# Fitting a minibinder to a Streptomyces SMI1/KNR4 family protein

The surface that the binder covered on its target, an SMI1/KNR4 family protein from Streptomyces, was assembled from strands, helices and the loops between them. It was chemically mixed, with aromatic and aliphatic side chains set among acidic groups and a few basic ones. The binder was a 66-residue miniprotein with both strands and helices.

Target sequence: MSADSNLQRILGPSPLSEAGRSMDKVSQEFNVTLPSDAVEVLSVYGDLLISDFLFLYGPQFAVEKGLWMSEFVRDGHATIPHLVLPSEGGMFFFGHTVEGDSLFLEHRSGGWKVSAFRRNWADWWESDLTLVDWLVGVFEGRVATDWMPEWPDKHWFE

Starting binder sequence: KDPYGYLYFPIFVNGRTVDVEADTKEELIEKIRKAFKESGDPEWEEKFERAKKRALEYLKKYGLDN

The predicted pose of the binder on its target:
């Protein structure tokens, strides 16, 4: 898949590039089959804050964050229009921005696509993009340009 | 008010993402400081100052800095 190679070219090596990181426990805990591009990307770049702006959830945080958001939505604390895994049939909560936008993979007829709750607009944003295509488009300044920052020439991680 | 119902602010402390929730600016900043100070990270003060700056810029940008 050339999209994984494109993302590696854009972001460079992950500081968590050790072999053995796996999204399998996340899929098991959520009783879901995540798309292969999401599994690959989040195994490598998940659990990192990218360029002081975008945090992706991976093997370490995805279950904890999903549980928290699922309860938050169920308790009526946010205007997110869909359930969140582990709730049955829910979306996968895969990341956030430092401005509090919440990022999801929503399973639709064409597969798993990126959707978001944009905090500053208080609205539901949808796309037809897979996770990898969304990330590449975002970092290349082609996607979500009205709510994503200008990116540095060289990304860094924390 | 904030659409999440709280002054919610995600921070990254000692290799973990932490969701800080507060009702006022002063409470938010104090919770962020406490989280970093109690982390045991020798660089905690620098990381706190960056997070504080980000939080204050967010609150000012959206009129939540009362």
């Amino acid at each position: 898949m050339s999209a994984d190679s494109n993302l590696q070219r854009i972001l460079g090596p992950s500081p968590l590039s050790e072999a053995g990181r796996s999204m399998d426990k996340v899929s098991q805990e959520f009783n879901v089959t995540l798309p292969s591009d999401a599994v690959e990307v989040l195994s490598v770049y998940g659990d990192l804050l990218i360029s002081d702006f975008l945090f992706l959830y991976g093997p370490q945080f995805a279950v904890e964050k999903g549980l928290w958001m699922s309860e938050f939505v169920r308790d009526g604390h946010a205007t997110i229009p869909h359930l969140v895994l582990p709730s049955e049939g829910g979306m996968f909560f895969f990341g956030h921005t430092v401005e509090g936008d919440s990022l999801f993979l929503e399973h639709r007829s064409g597969g798993w696509k990126v959707s978001a709750f944009r905090r500053n607009w208080a609205d539901w944003w949808e796309s037809d993009l897979t996770l990898v295509d969304w990330l590449v488009g975002v970092f290349e300044g082609r996607v979500a340009t009205d709510w994503m920052p200008e990116w540095p020439d060289k990304h860094w991680f924390e | 008010k904030d659409p999440y119902g709280y002054l919610y602010f995600p921070i990254f402390v000692n290799g973990r993402t932490v969701d800080v929730e507060a009702d006022t600016k002063e409470e938010l900043i104090e919770k962020i400081r406490k989280a970093f100070k109690e982390s045991g990270d020798p660089e905690w003060e620098e990381k706190f100052e960056r997070a504080k700056k980000r939080a204050l810029e967010y609150l000012k940008k959206y009129g939540l800095d009362n």

Nothing was measured experimentally; all structures and outcomes here were computational predictions. A script chose the substitutions, and each candidate was made from the running best and compared with it. The first running best was the starting design, which could not be placed reliably on the target.

## Candidate 1: R54A

R54A, in the binder's second helix, was inferior by the score and was dropped. It cut a long, positively charged side chain down to a methyl group, but with neither design reliably placed, the loss could not be traced to a contact.

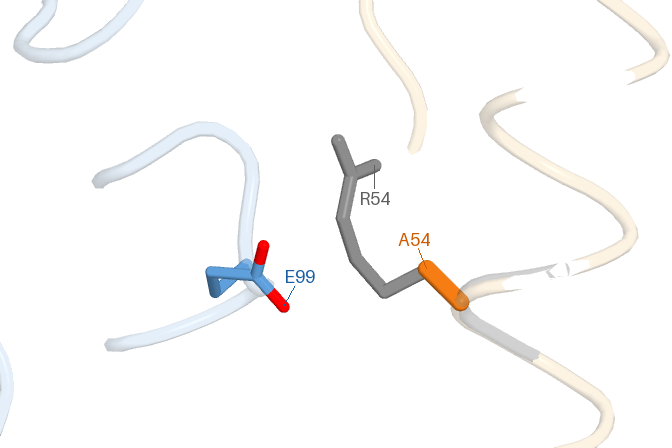
R54A near target E99, with the old binder laid onto the new pose, the old side chain in gray, the new one in orange and the target residue in blue. Here and below, any dashes link polar atoms that lie close in one sampled model; a bond that most other predictions lack is treated as absent in the text.

## Candidate 2: Y8E

Y8E, in the binder's first strand, was computed to be unfavorable, so the starting design stayed. An aromatic ring gave way to a carboxylate, which is costly to bury, although the poses were too uncertain to show whether that was the cause.

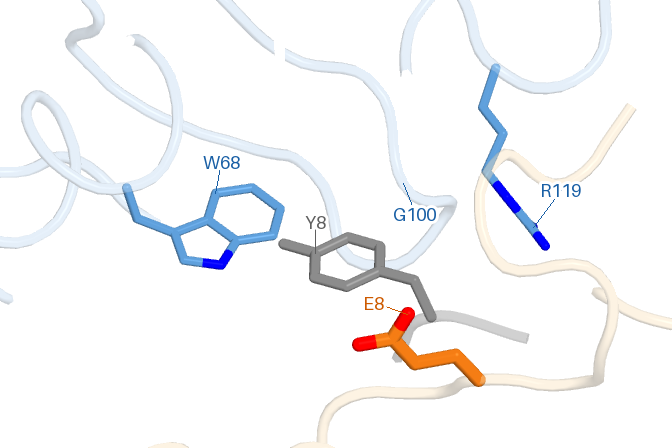
Y8E with target W68, G100 and R119.

## Candidate 3: P3D and Y58L

Pairing P3D in the binder's N-terminal loop with Y58L in its second helix left the score about level, and neither was kept. The binding mode remained unresolved. Both substitutions may have mattered little, or their effects may have cancelled.

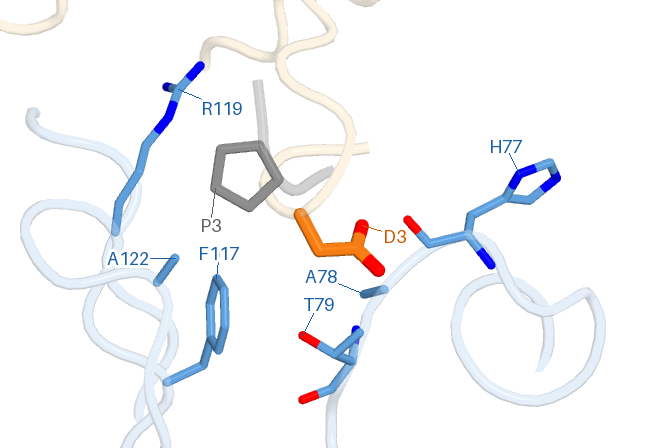
P3D with target H77, F117, R119 and A122.

## Candidate 4: Y6F

With Y6F, in the binder's N-terminal loop, the modelled interface improved, and this became the running best. The binder now took up a defined position, with its F6 against target F72. Only a hydroxyl had been removed, so the less polar ring plausibly made a better partner for the target's phenylalanine.

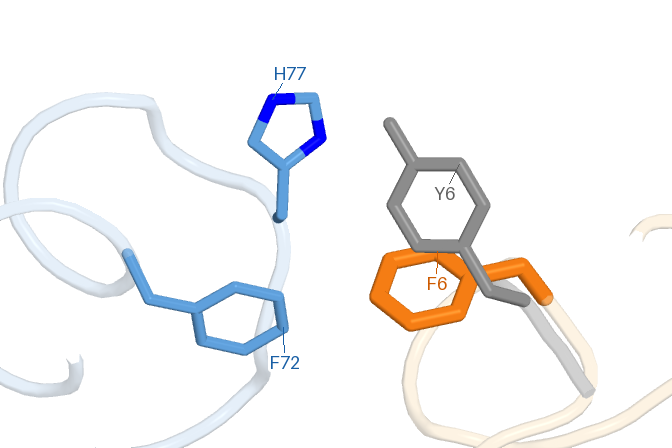
Y6F beside target F72 and H77.

## Candidate 5: R54F

R54F, in the second helix, was expected to give a much weaker binder and was discarded. Binder R54 had formed a salt bridge with target D52 and rested against target V98, whereas the variant had no dependable pose. Since alanine had also fared poorly, the position seemed to need arginine's charge and reach, which hydrophobic bulk could not replace.

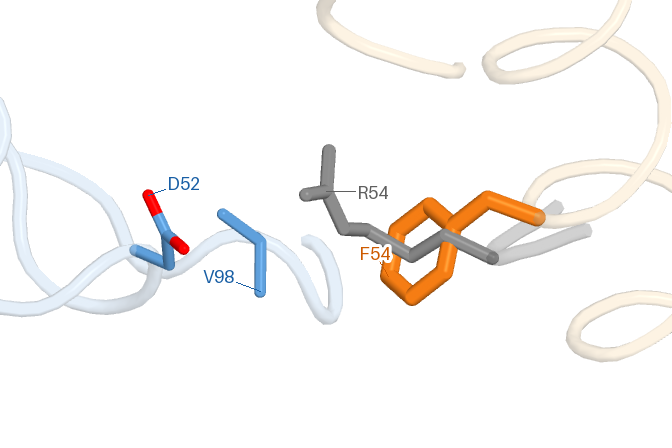
R54F with target D52 and V98.

## Candidate 6: T17Y

The modelled interface deteriorated sharply with T17Y, in the binder's second strand, and threonine was retained. Binder T17 had nestled against target F55, F61 and K65 and hydrogen-bonded to that lysine. With tyrosine the docking became uncertain. Aromatic neighbors can welcome another ring, but here there was probably too little room.

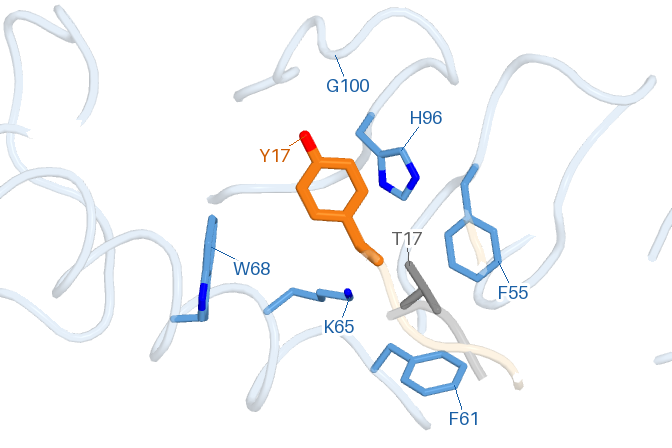
T17Y among target F55, F61, K65, W68 and H96.

## Candidate 7: T17D

T17D, at the same strand position, was inferior by the score and was set aside. The threonine's packing and hydrogen bond gave way to a poorly defined complex. Aspartate is close to threonine in size, so the likelier difficulty was a charge next to target F55 and F61, even with target K65 nearby.

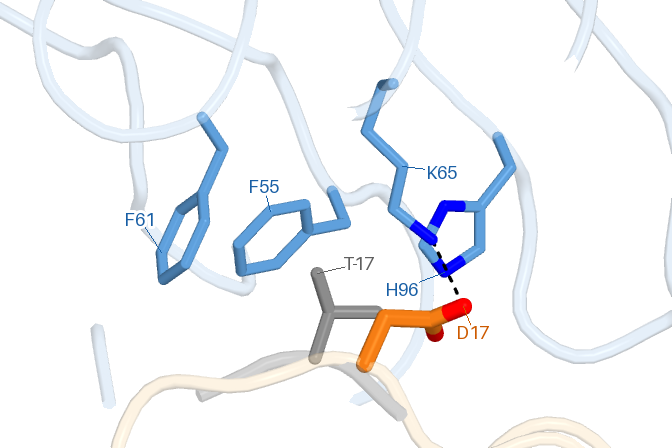
T17D with target F55, F61, K65 and H96.

## Candidate 8: G5Q, Y8T and Y58E

G5Q in the binder's N-terminal loop, Y8T in its first strand and Y58E in its second helix were together computed to be strongly unfavorable, and none was kept. Binder G5 had made no consistent contact. Binder Y8, however, had lain against target W68, G100 and R119, with a backbone hydrogen bond to the arginine, and binder Y58 had packed against target E99, R119 and N120 while also hydrogen-bonding to R119.

The variant could not be placed with confidence. Stripping both rings from around target R119 was a plausible cause, though the substitutions could not be judged separately.

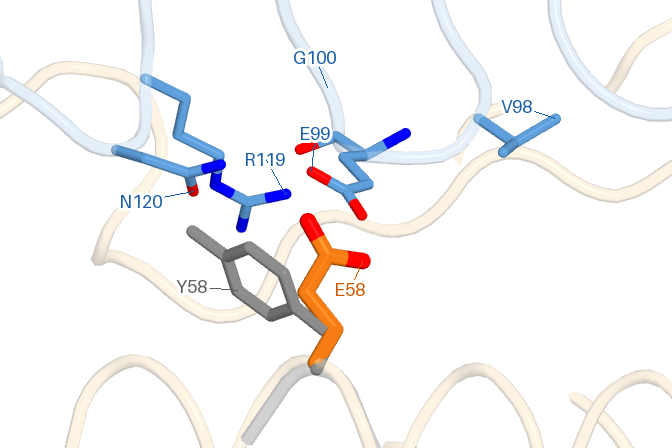
Y58E, with the variant laid onto the earlier design's pose, near target E99, R119 and N120.

## Candidate 9: F6D and R16K

Combining F6D in the N-terminal loop with R16K in the second strand was expected to make a far weaker binder, so the Y6F design stood. Binder F6 had contacted target F72, while binder R16 had leaned on target F61 and formed a salt bridge with target E64. No reliable pose survived. Aspartate removed a nonpolar partner, and lysine kept the charge but lacked arginine's flat guanidinium group; either could have contributed.

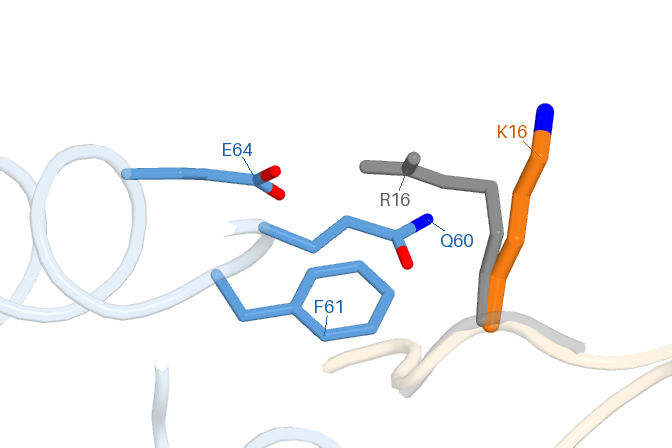
R16K with target Q60, F61 and E64.

## Candidate 10: D2Q, F12V and E21F

D2Q in the binder's N-terminal loop, F12V in its first strand and E21F in its second gave a candidate far superior by the score, and all were carried forward. Binder D2 had formed a salt bridge with target R119, whereas Q2 hydrogen-bonded to target R119 and N120. Binder F12 had touched target F55 and E158, and the smaller V12 found wholly nonpolar partners in target L49 and F55. Binder E21 had only grazed target W68, and F21 made no lasting contact.

The interface also shifted elsewhere. Binder K1 gained a main-chain hydrogen bond with target N120, binder F6 a backbone hydrogen bond to target R119, and binder K61 a salt bridge with target E99. Hydrogen bonds from binder Y4, Y8 and T17 were lost. No single substitution could be credited for so broad a rearrangement.

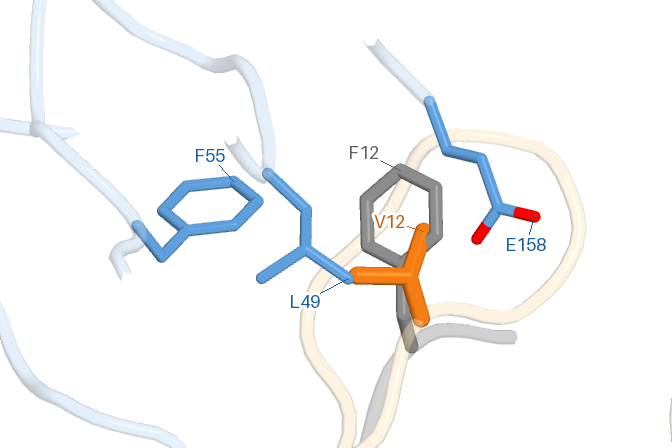
F12V with target L49, F55 and E158.

## Candidate 11: L7D and P10W

Under L7D and P10W, both in the binder's first strand, the modelled interface deteriorated greatly, and the pair was rejected. Binder residue 7 only brushed target R119 before and after. Binder P10 had sat against target H96 and V98, while W10 contacted target H96 and G100 and made a main-chain hydrogen bond with V98.

Binder F9, T17 and K47 picked up new packing, but binder P3 lost target F117 and R119, and T17 lost target K65. These mixed changes did not reveal which substitution did the damage.

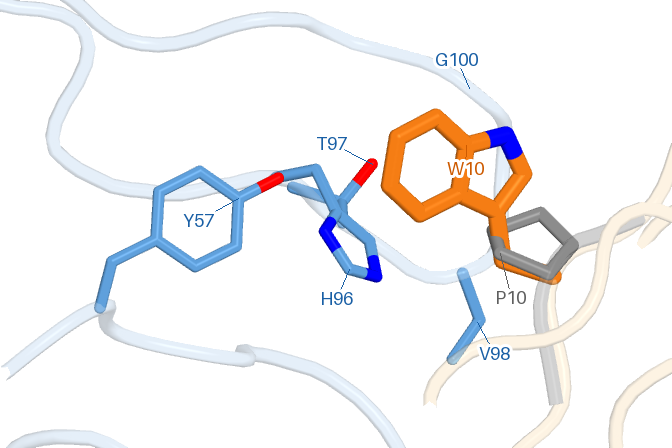
P10W with target Y57, H96, V98 and G100.

## Candidate 12: T17P

T17P, in the binder's second strand, was computed to be favorable and joined the running best. The threonine had by now been packing against target F55 and K65 without its hydrogen bond. Proline kept those contacts and added target F61. Taken with the tyrosine and aspartate results, this suggested a site suited to a compact, uncharged side chain.

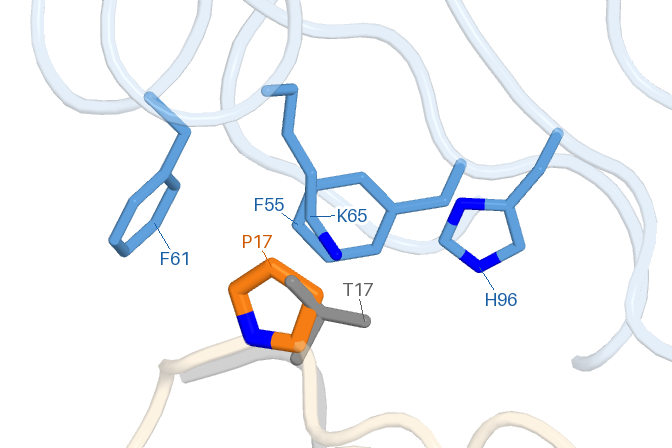
T17P among target F55, F61, K65 and H96.

## Candidate 13: K1I, P17E and Y62A

K1I at the binder's N-terminus, P17E in its second strand and Y62A in its second helix were far inferior by the score and were abandoned. Binder K1 had made main-chain hydrogen bonds with target N120 and W121 and touched W121 and A122. Binder Y62 had hydrogen-bonded to target E99 and lain against it and N120, while binder P17 had occupied the site at target F55, F61 and K65.

The variant had no settled placement. A carboxylate at binder position 17 recalled T17D, but the other substitutions could have mattered as much.

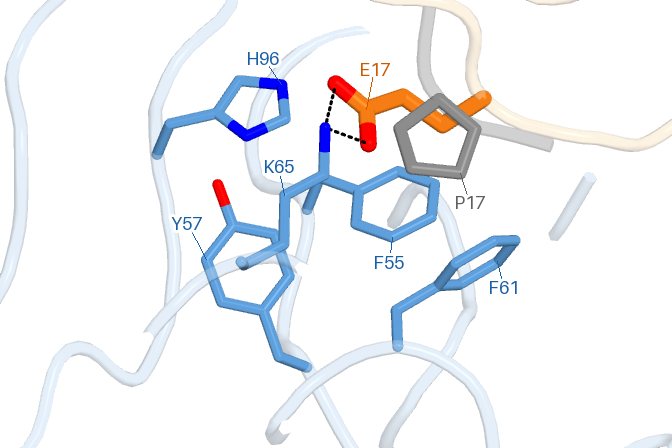
P17E with target F55, Y57, F61, K65 and H96.

## Candidate 14: L7D

On its own, L7D in the first strand was expected to yield a much weaker binder, and leucine stayed. Both side chains merely skimmed target R119, so direct contacts did not explain the result. Binder K1 lost its main-chain bond with target N120 and binder P3 lost target R119 and A122, although binder Y8, R50 and Y58 gained contacts.

The leucine may have supported the binder's own strand and adjoining loop, a role for which aspartate is poorly suited. L7D might therefore have accounted for candidate 11 as well, leaving the effect of P10W unknown.

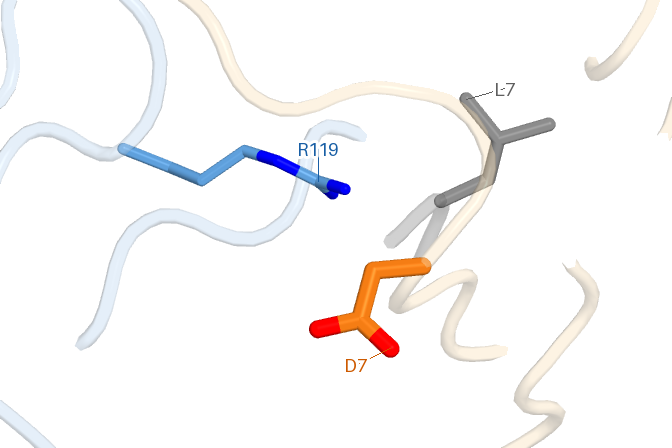
L7D beside target R119.

## Candidate 15: L7F, R50M and Y62M

L7F in the binder's first strand, with R50M and Y62M in its second helix, was computed to be highly unfavorable, and the running best stood. Binder F7 was as marginal to the interface as the leucine. Binder R50 had formed a salt bridge with target E158, but M50 found no steady partner. Binder M62 gave up the tyrosine's hydrogen bond and packing with target E99 and scarcely reached target N120.

Binder K1, Q2 and P17 also lost contacts. Removing polar partners from the target's acidic loop residues was a reasonable explanation, though an effect of L7F could not be excluded.

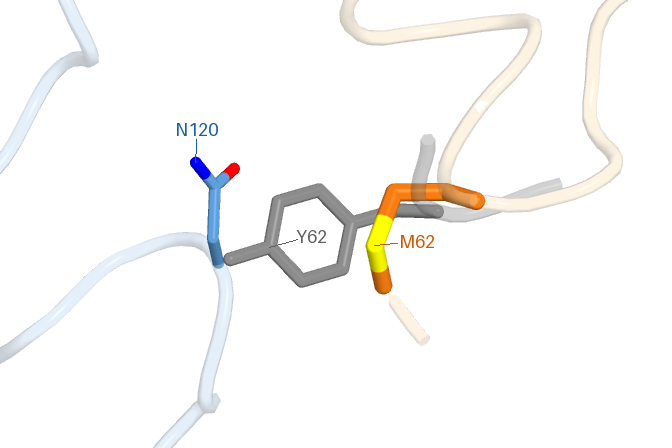
Y62M near target N120, with the old binder laid onto the new pose.

## Candidate 16: P10V and K61R

The modelled interface improved with P10V in the binder's first strand and K61R in its second helix, and both were adopted. Binder V10 kept proline's packing against target H96 and V98 and added a main-chain hydrogen bond with V98, plausibly because valine has the backbone NH that proline lacks. Binder R61 preserved the salt bridge with target E99 and also packed against it.

Binder Y4, P17 and K47 gained contacts with target R119, H96 and E158, respectively, while binder K1 and P3 lost some of theirs. The benefit could be assigned only to the pair.

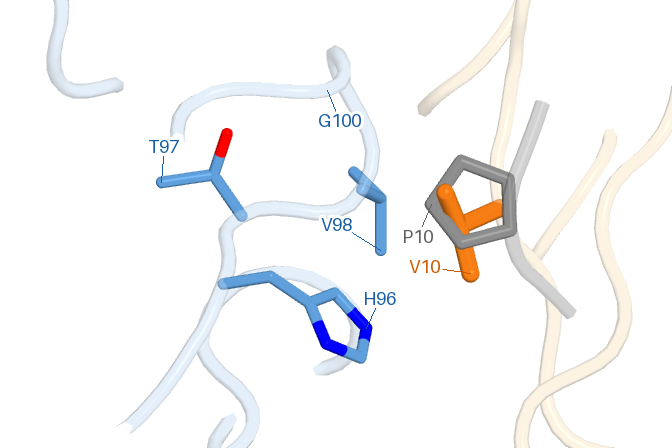
P10V with target H96, T97, V98 and G100.

## Candidate 17: V12L

V12L, in the binder's first strand, was computed to be roughly neutral, so valine remained. Leucine kept the contacts with target L49 and F55 and extended to target E158. The site apparently tolerated a slightly larger aliphatic side chain without rewarding it.

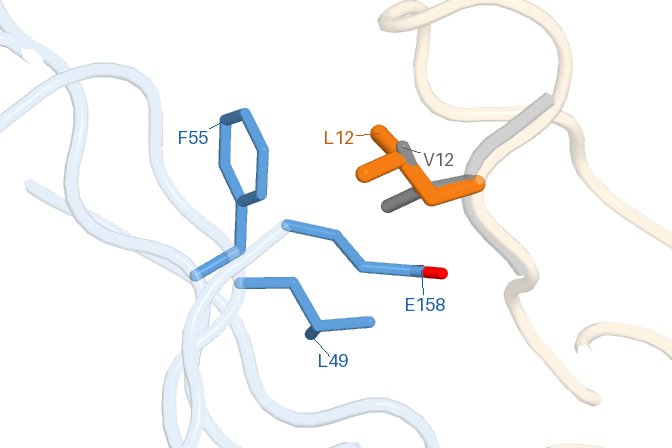
V12L with target L49, F55 and E158.

## Candidate 18: R61N

R61N, in the binder's second helix, was about equal by the score and was not taken up. Asparagine lost the arginine's salt bridge and packing with target E99, and binder Y62 lost target W121. Meanwhile binder R54 gained a hydrogen bond to the backbone of target D52, and binder Y58 gained a hydrogen bond and packing with target N120. Either the salt bridge contributed little or these adjustments compensated for it.

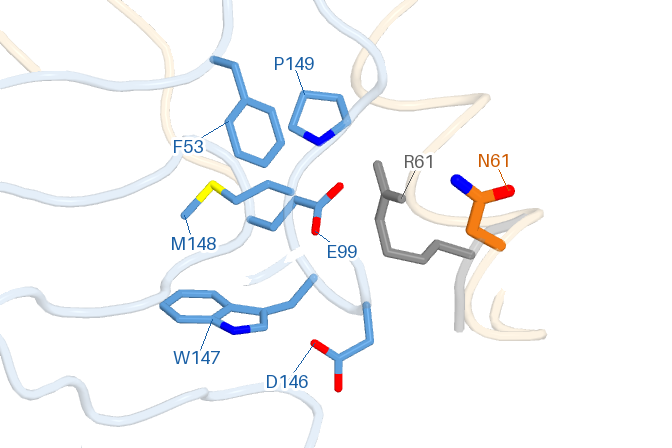
R61N with target F53, E99, W147 and P149.

## The final design

Candidate 16 was the overall best, carrying D2Q, Y6F, P10V, F12V, T17P, E21F and K61R. It was far superior to the start by the score, and its interface was predicted with confidence.

Final binder sequence: KQPYGFLYFVIVVNGRPVDVFADTKEELIEKIRKAFKESGDPEWEEKFERAKKRALEYLKRYGLDN

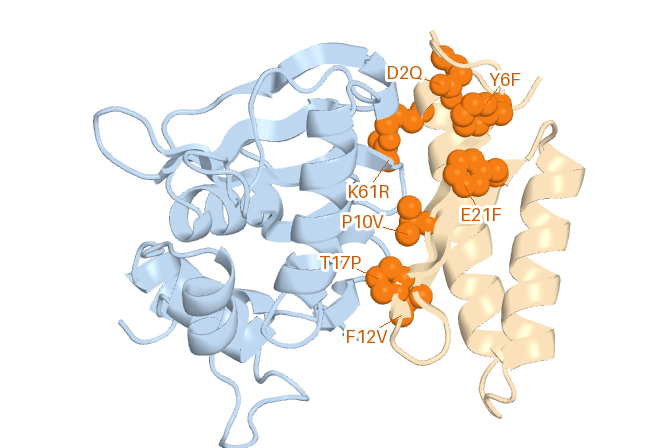
The whole final complex, with the target in pale blue, the binder in pale orange and the side chains that differ from the start as orange spheres.

## What this target wants from a binder

The predictions favored compact nonpolar side chains on the binder's strands: V10 against target H96 and V98, with its backbone free to hydrogen-bond, valine or leucine at position 12 against target L49 and F55, and P17 against target F55, F61, K65 and H96.

Around these, they favored arginines facing the target's acids, with binder R16 at target E64, binder R50 at target D52 and E158, and binder R54 beside target S51 and D52. Binder R61 was replaceable. Binder tyrosines Y4, Y8, Y58 and Y62 covered the region of target E99, G100 and R119 to W121, although the evidence for them came mostly from contacts and combined substitutions. Phenylalanine was preferred to tyrosine at binder position 6, even though it was not among the final contacts.

On the binder, the predictions argued against a bulky or acidic residue at position 17, against replacing R54 with a nonpolar residue, and against acids at positions 7 and 8. Binder L7 hardly met the target, yet exchanging it for aspartate carried a large predicted cost, so sparse contact did not make a position safe to change.